# A nanobody against 1,4-alpha-glucan branching enzyme

The target was 1,4-alpha-glucan branching enzyme, or possibly just one domain of it, and the binder was a nanobody.

Target sequence: MSDARTTTDHDEIRRWAEARGGHPAAVKATHKGGDAGILRIDFDDGEPDPGLERISWEDFFRKFDETAIAFLHQDKTADGKTSRFFKFVRREEG

Starting nanobody: EVQLVESGGGLVQAGGSLRLSCVASGIIDDSTDMAWYRQPPGNERDWVATIFYGAIYYADSVKGRFTVSRDNAKNTLYLQMNSLEPEDTATYYCWDWDYRIWGQGTLVTVSS

Backbone model:
């Protein structure tokens, strides 16, 4: 049914984003003093997300690991088109 | 498709308080990234606050005066606004980071 997958693998996340024109980003107002703040992926086209600023993958993954979150991503929509849906979730112990 | 509906705006005197509500049409939970933004007349939308897994972040301009809370059982995000100033006059918007959608907004006017 759903093609959504959850990962903590940095290369998987980077490849997913870059294949879709996505860039590592943070909510600008929360990006202070070496703290990347609230993480997002900012896509080159489509609807603009409010108040983002782009950051390096290095800073993105440092914060990602520090926060102990995982990346839930959908690769394809139900009709087979490339999906840009993602969500940050807590890492769960299985 | 998720929809967001804000309410609670109105005209209030400086120093007053208002509580805004944002009701989501879908299920929200602790993992749902949500935010409040505001758009002062003639200006761009400014970030006000974000909630994610109980962590709450505020813009410096509202810290100590505004409080965000969320009631997942009611699918509702709240913004309690105290010690309101004329500079707080704006249309306040609820934003869902997961689905990247806005509510329609609720107008807050703070008179001196």
């Amino acid at each position: 049914m759903s093609d959504a997958r959850t990962t903590t693998d940095h290369d998987e996340i980077r490849r997913w984003a870059e294949a879709r024109g996505g860039h590592p980003a943070a909510v600008k107002a929360t990006h202070k003093g070496g703290d990347a703040g609230i993480l997002r992926i900012d896509f080159d086209d489509g609807e603009p997300d409010p108040g983002l600023e782009r950051i390096s993958w290095e800073d993105f993954f440092r914060k990602f690991d520090e926060t102990a979150i995982a990346f839930l991503h959908q690769d394809k929509t139900a009709d087979g088109k490339t999906s840009r849906f993602f969500k940050f979730v807590r890492r769960e112990e299985g | 498709e998720v929809q967001l509906v804000e309410s609670g705006g109105g005209l209030v005197q400086a120093g007053g308080s208002l509580r805004l509500s944002c009701v989501a049409s879908g299920i929200i939970d602790d993992s749902t990234d949500m935010a409040w933004y505001r758009q002062p007349p003639g200006n761009e939308r400014d970030w006000v606050a974000t909630i994610f897994y109980g962590a709450i972040y505020y813009a410096d301009s509202v810290k100590g005066r505004f409080t965000v809370s969320r009631d997942n059982a009611k699918n509702t995000l709240y913004l309690q606004m105290n010690s309101l100033e004329p500079e707080d006059t704006a249309t306040y918007y609820c934003w869902d980071w997961d689905y990247r959608i806005w509510g329609q907004g609720t107008l807050v006017t703070v008179s001196s």

The site centred on target strands carrying V27, R40, I69 and the stretch from F86 to R90. Around them lay helical A29 and T30 and loops bearing K32, I38, E47 to P50 and F85. Residues are numbered sequentially along each chain, without an antibody numbering scheme.

All structures and outcomes here were predicted by a model, and none was tested experimentally. Each variant was made by replacing binder residues in the best design so far, called the parent.

## CDR2 beside the target's R90

The first replacement was G54D, at a CDR2 glycine with no steady target contact. In terms of predicted binding, it made the nanobody superior to the parent. D54 formed a salt bridge with the target's R90, while binder F52 gained packing against V89 and binder R100 a hydrogen bond to the backbone of E47. Pairing a carboxylate with the arginine probably drove the gain, and this variant became the parent.

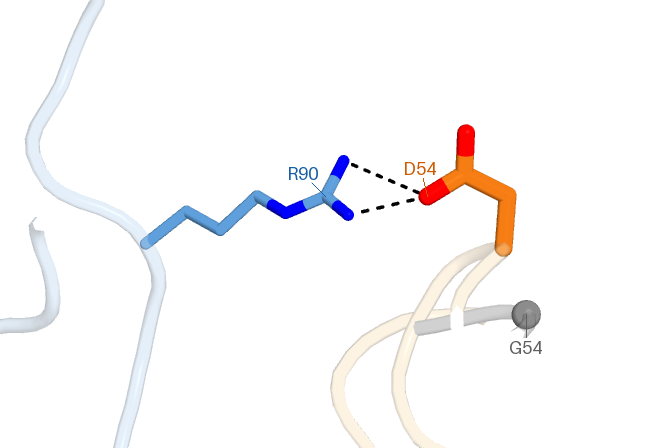
G54D beside R90, with the old residue in gray, the new one in orange and the target's residues in blue. Here and below, any dashes link polar atoms that lie close in one sampled model; only those that persist from model to model count as bonds in the text.

Next door, A55S changed an alanine that only grazed the target's R90. In silico, affinity was essentially unaltered. Serine grazed R90 too, its hydroxyl apparently finding no partner, and the parent was kept.

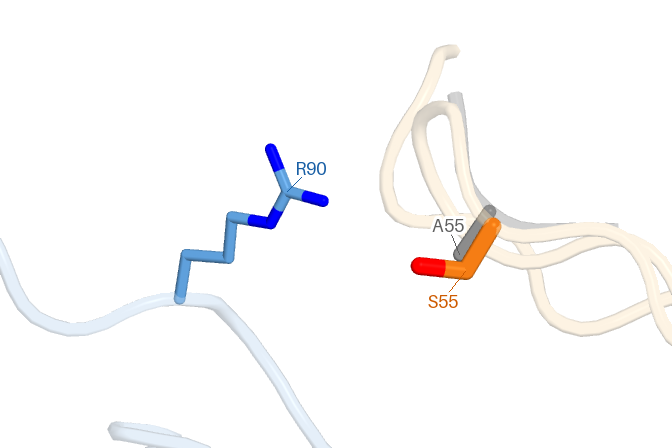
A55S and the target's R90.

## The binder loops facing K87, R40 and D49

D98R reversed the charge of a CDR3 aspartate that lay against the target's K87 and formed a salt bridge with it. Predicted affinity stood far below the parent's. The model could not place this variant with confidence, plausibly because attraction to the lysine had become repulsion. D98 stayed.

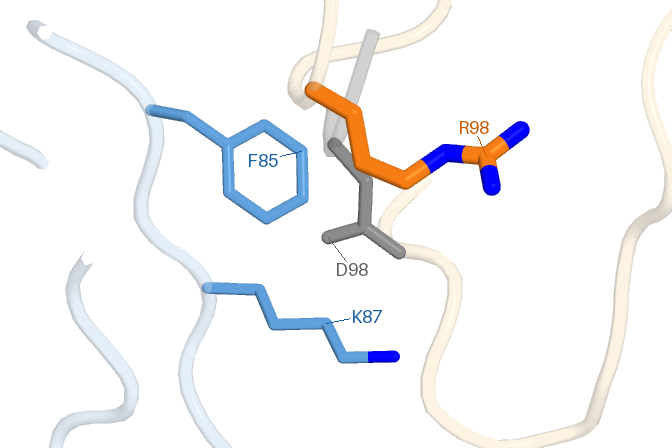
D98R with the target's F85 and K87.

S31G removed a CDR1 side chain that hydrogen-bonded to the same lysine. This variant was predicted to bind more weakly than the parent and was dropped. Glycine still reached K87 through its backbone, but binder W97 lost its backbone hydrogen bond to R40, and binder R100 its packing against D49. A more flexible CDR1 may have unsettled the neighbouring loop.

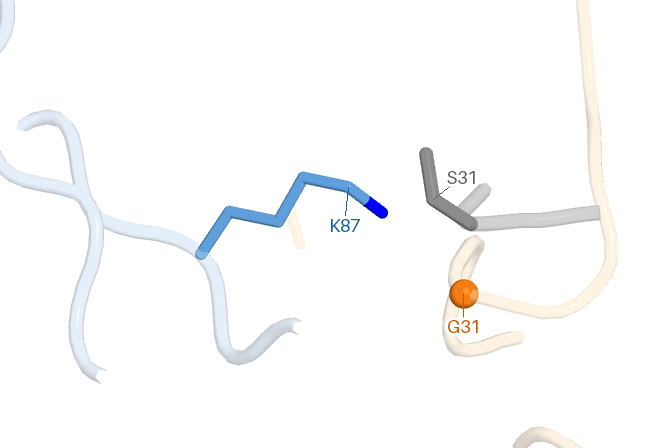
S31G and the target's K87.

D33R+T50P changed a CDR1 aspartate, by then only skimming the target's R40, and a CDR2 threonine resting on I38. Incorporating the pair was predicted to reduce affinity sharply, and it was discarded. No reliable complex emerged. Arginine might repel R40 and proline might distort the binder's strand, but their effects could not be separated.

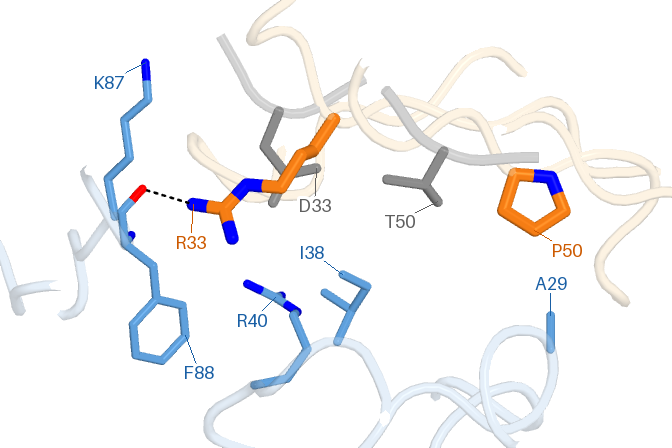
D33R+T50P with the target's A29, I38, R40, K87 and F88.

R100Y replaced a CDR3 arginine that packed and formed a salt bridge with the target's D49 and hydrogen-bonded to the backbone of E47. The variant was the weaker binder in the model. Tyrosine merely brushed R40, I41, F43 and F86, while binder W95 and W97 lost contact with P50, and binder F52 with V89. The positive charge seemed to anchor this acidic loop, and R100 was retained.

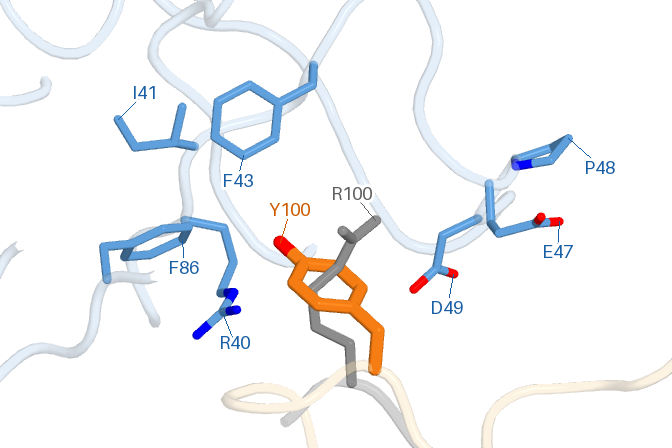
R100Y with the target's R40, I41, F43, E47, P48, D49 and F86.

D33Q+I56T returned to the aspartate skimming the target's R40 and also changed a CDR2 isoleucine with no lasting target contact. For predicted binding, the pair was superior to the parent, and both were carried forward. Q33 only grazed I38 and T56 made no steady contact, so the contacts did not explain the gain, and neither replacement could be credited alone.

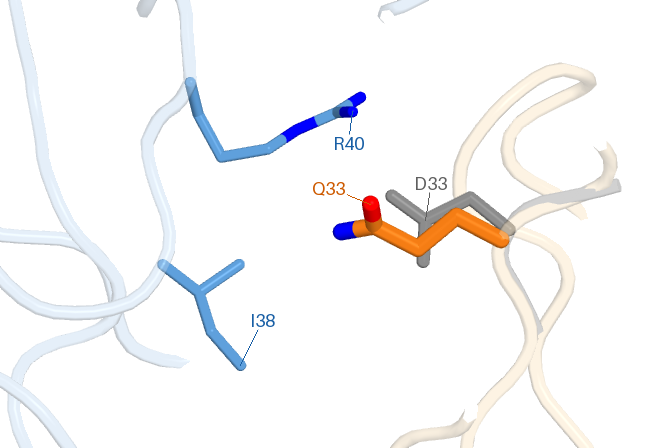
D33Q with the target's I38 and R40.

## The CDR2 turn against V89 and R90

A55S was tried again on the new parent, where alanine still lay just within reach of the target's R90. Once more, computed affinity hardly moved. Serine made the same marginal contact, suggesting that either small residue suited this spot, and A55 remained.

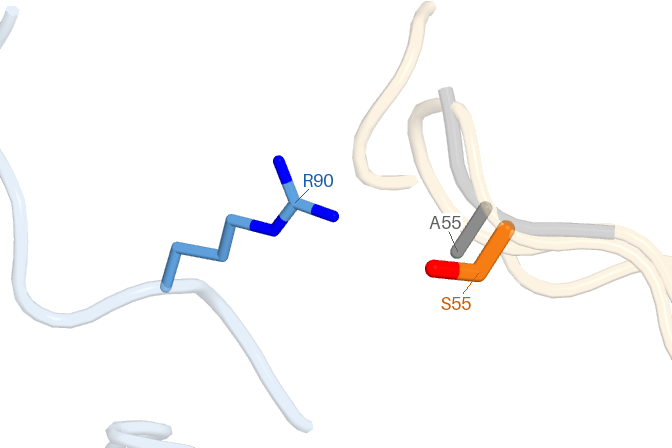
A55S in the newer parent, with the target's R90.

Y53I replaced a tyrosine that packed against the target's V89 and R90 and hydrogen-bonded to the backbone of R90. Predicted affinity fell below the parent's, so it was not kept. Isoleucine retained only the R90 packing. The binder's CDR1 contacts shifted: D30 paired with R90, Q33 bonded to R40, and S31 traded its K87 bond for packing on V89. These evidently did not make up for the tyrosine.

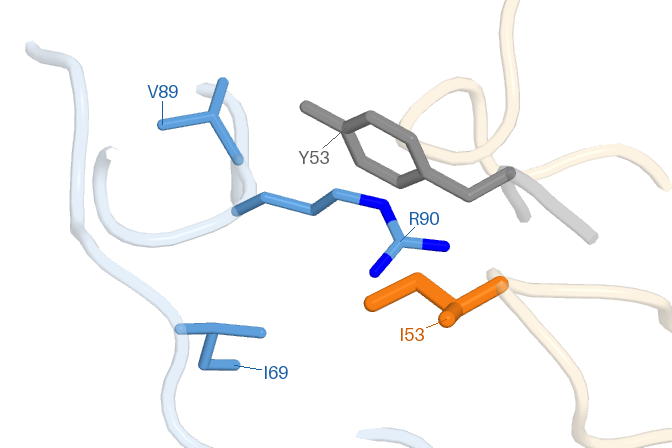
Y53I with the target's I69, V89 and R90.

Y53D put a short acid in place of that ring spanning V89 and R90. This variant was predicted to bind far more weakly and was also dropped. The model found no dependable placement for it. Although a negative charge had helped at binder position 54, position 53 apparently needed bulk and reach instead.

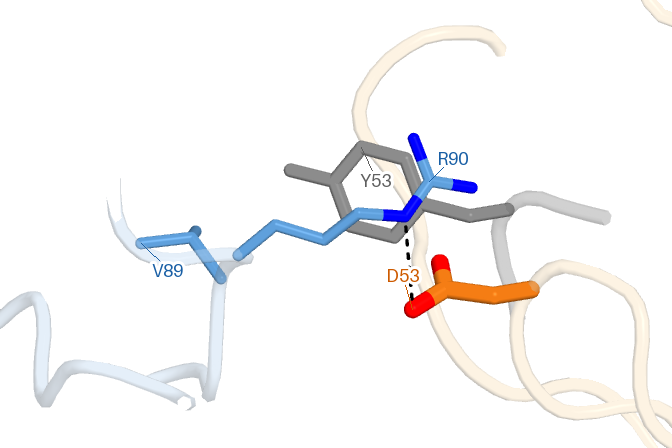
Y53D with the target's V89 and R90.

T50V+Y53S changed the same tyrosine together with the threonine lying on the target's I38. Incorporating both lowered modelled affinity, and the parent stayed. V50 only brushed V27 and I38, while S53 hydrogen-bonded to R90 without the ring's packing. Binder Q33, F52 and Y57 gained contacts, but W47 lost the target's T30, and W97 lost D49 and P50. Looser packing was a likely cause, though neither replacement was isolated.

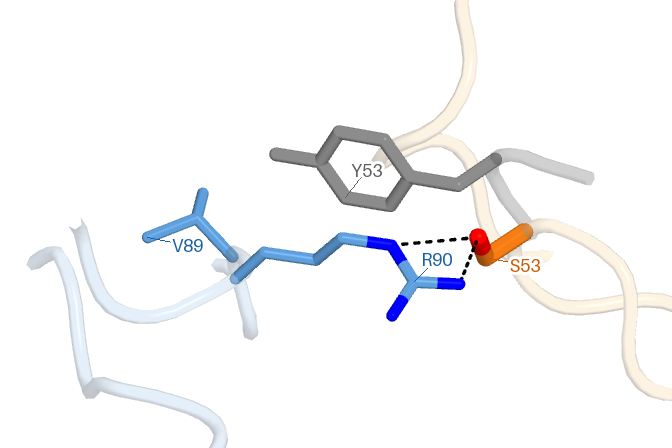
Y53S with the target's V89 and R90.

D54Y removed the aspartate that formed a salt bridge with the target's R90. In the predictions, the variant was the weaker binder. Tyrosine made only glancing contact with R90, and binder R100 lost its packing on D49, although Q33 gained a bond to R40 and W47 packing on V27. Together with G54D, this suggested that charge mattered here more than size. D54 was kept.

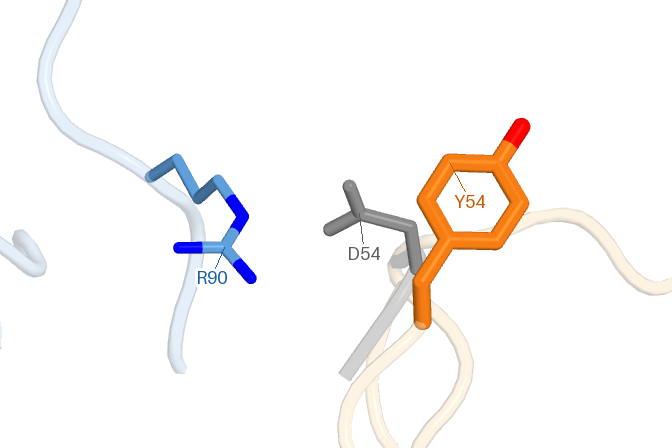
D54Y and the target's R90.

## Aromatic side chains across the site

W97F shrank a CDR3 tryptophan that touched the target's V27, R40, D49, P50 and L52 and bonded to R40 through its backbone. For predicted binding, it was superior to the parent and was carried forward. Phenylalanine kept V27, R40 and the backbone bond while giving up the rest, and binder W95 gained packing on D49. The smaller ring may have fitted more comfortably, even though it touched less.

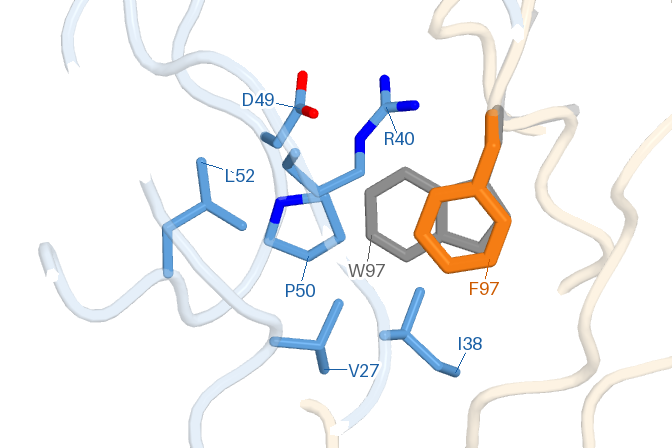
W97F with the target's V27, I38, R40, D49, P50 and L52.

T50Y+F52W enlarged two CDR2 residues, the threonine on the target's I38 and a phenylalanine lying against I69, F88 and V89. In silico, the pair lowered affinity and was set aside. Y50 still met I38, while W52 exchanged V89 for T67 and bonded to the backbone of F88. Binder D29, Q33 and F97 also gained contacts, so the loss had no obvious explanation, though crowding by either ring was possible.

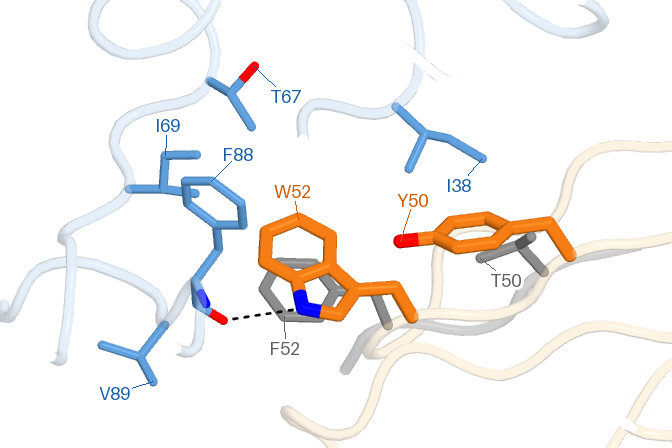
T50Y+F52W with the target's I38, T67, I69, F88 and V89.

Y53F+D98N removed the hydroxyl from the tyrosine on the target's V89 and R90, and the charge from the aspartate paired with K87. Predicted affinity stood far below the parent's, and neither was kept. F53 packed only on R90, without the hydrogen bond. N98 lay against F85 and K87 and bonded to the backbone of F86, but its salt bridge was gone. Binder D29 paired with K87 instead, and W95 lost P50. Either missing polar interaction, or both, could have been responsible.

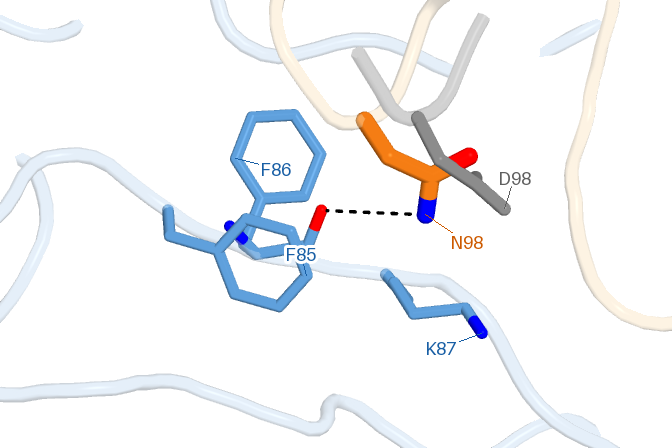
D98N with the target's F85, F86 and K87.

Y57E replaced a CDR2 tyrosine that had begun against the target's T30 and I38 but no longer held a steady contact. The variant was predicted to bind more tightly and became the parent. Glutamate only skimmed those two residues and formed no salt bridge, leaving the improvement unexplained by contacts.

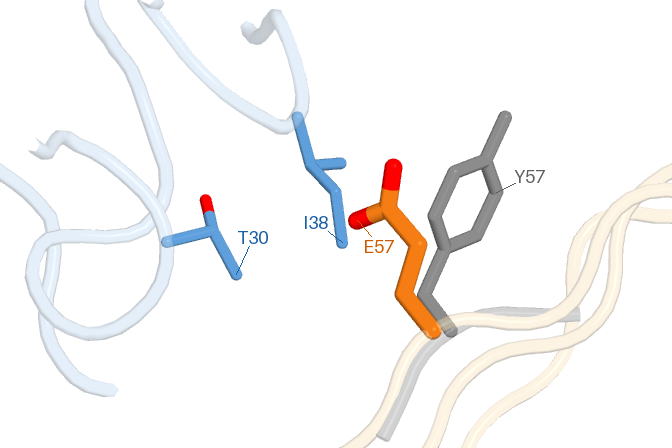
Y57E with the target's T30 and I38.

Y53N put a small amide in place of the tyrosine packed on the target's V89 and bonded to R90. Incorporating it greatly reduced predicted affinity, so the parent was retained. Asparagine kept only the R90 packing. Binder F52 lost V89 and W47 lost I38, although D29 paired with K87. As with the other replacements here, tyrosine's combination of ring and hydroxyl seemed hard to reproduce.

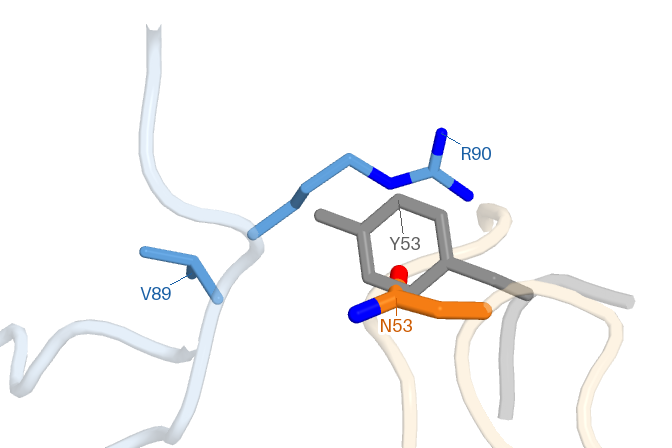
Y53N with the target's V89 and R90.

## What the target wants from a binder

The best design carried D33Q+G54D+I56T+Y57E+W97F. Its predicted binding was far better than that of the starting nanobody, and its interface was modelled with confidence.

Final sequence: EVQLVESGGGLVQAGGSLRLSCVASGIIDDSTQMAWYRQPPGNERDWVATIFYDATEYADSVKGRFTVSRDNAKNTLYLQMNSLEPEDTATYYCWDFDYRIWGQGTLVTVSS

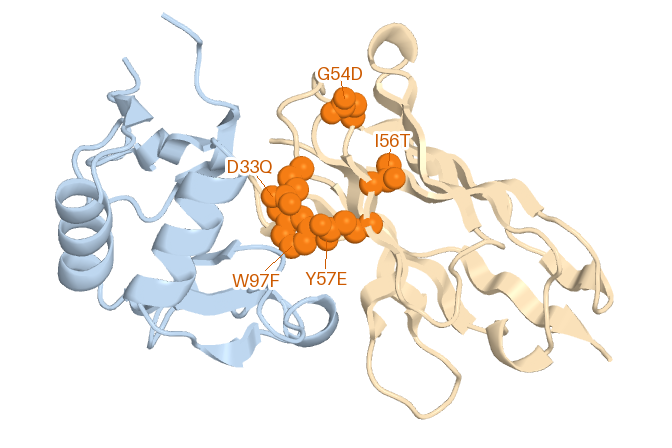
The final complex, with the target in pale blue, the binder in pale orange and side chains that differ from the start as orange spheres.

The predictions favored complementary charges at specific positions: binder D54 against the target's R90, D98 against K87, and R100 against D49. They also favored serine at binder position 31, hydrogen-bonded to K87.

For packing, they favored tyrosine at binder position 53, covering V89 and bonding to the backbone of R90, and phenylalanine over tryptophan at 97, against V27, I38 and R40. Binder T50 on I38 and F52 on I69, F88 and V89 were best left alone, although they were only changed in pairs. Glutamate was preferred to tyrosine at 57, Q33 and T56 helped as a pair, and 55 accepted alanine or serine.

Several binder contacts persisted without being tested: Y37, W95 and W102 on the target's P50, W47 on A29 and T30, Y99 on F85, and D60 paired with K32.

The predictions argued against removing or reversing the charges at binder positions 54, 98 and 100, replacing Y53, or enlarging 50 and 52 together. Extra contacts alone did not reliably improve predicted binding.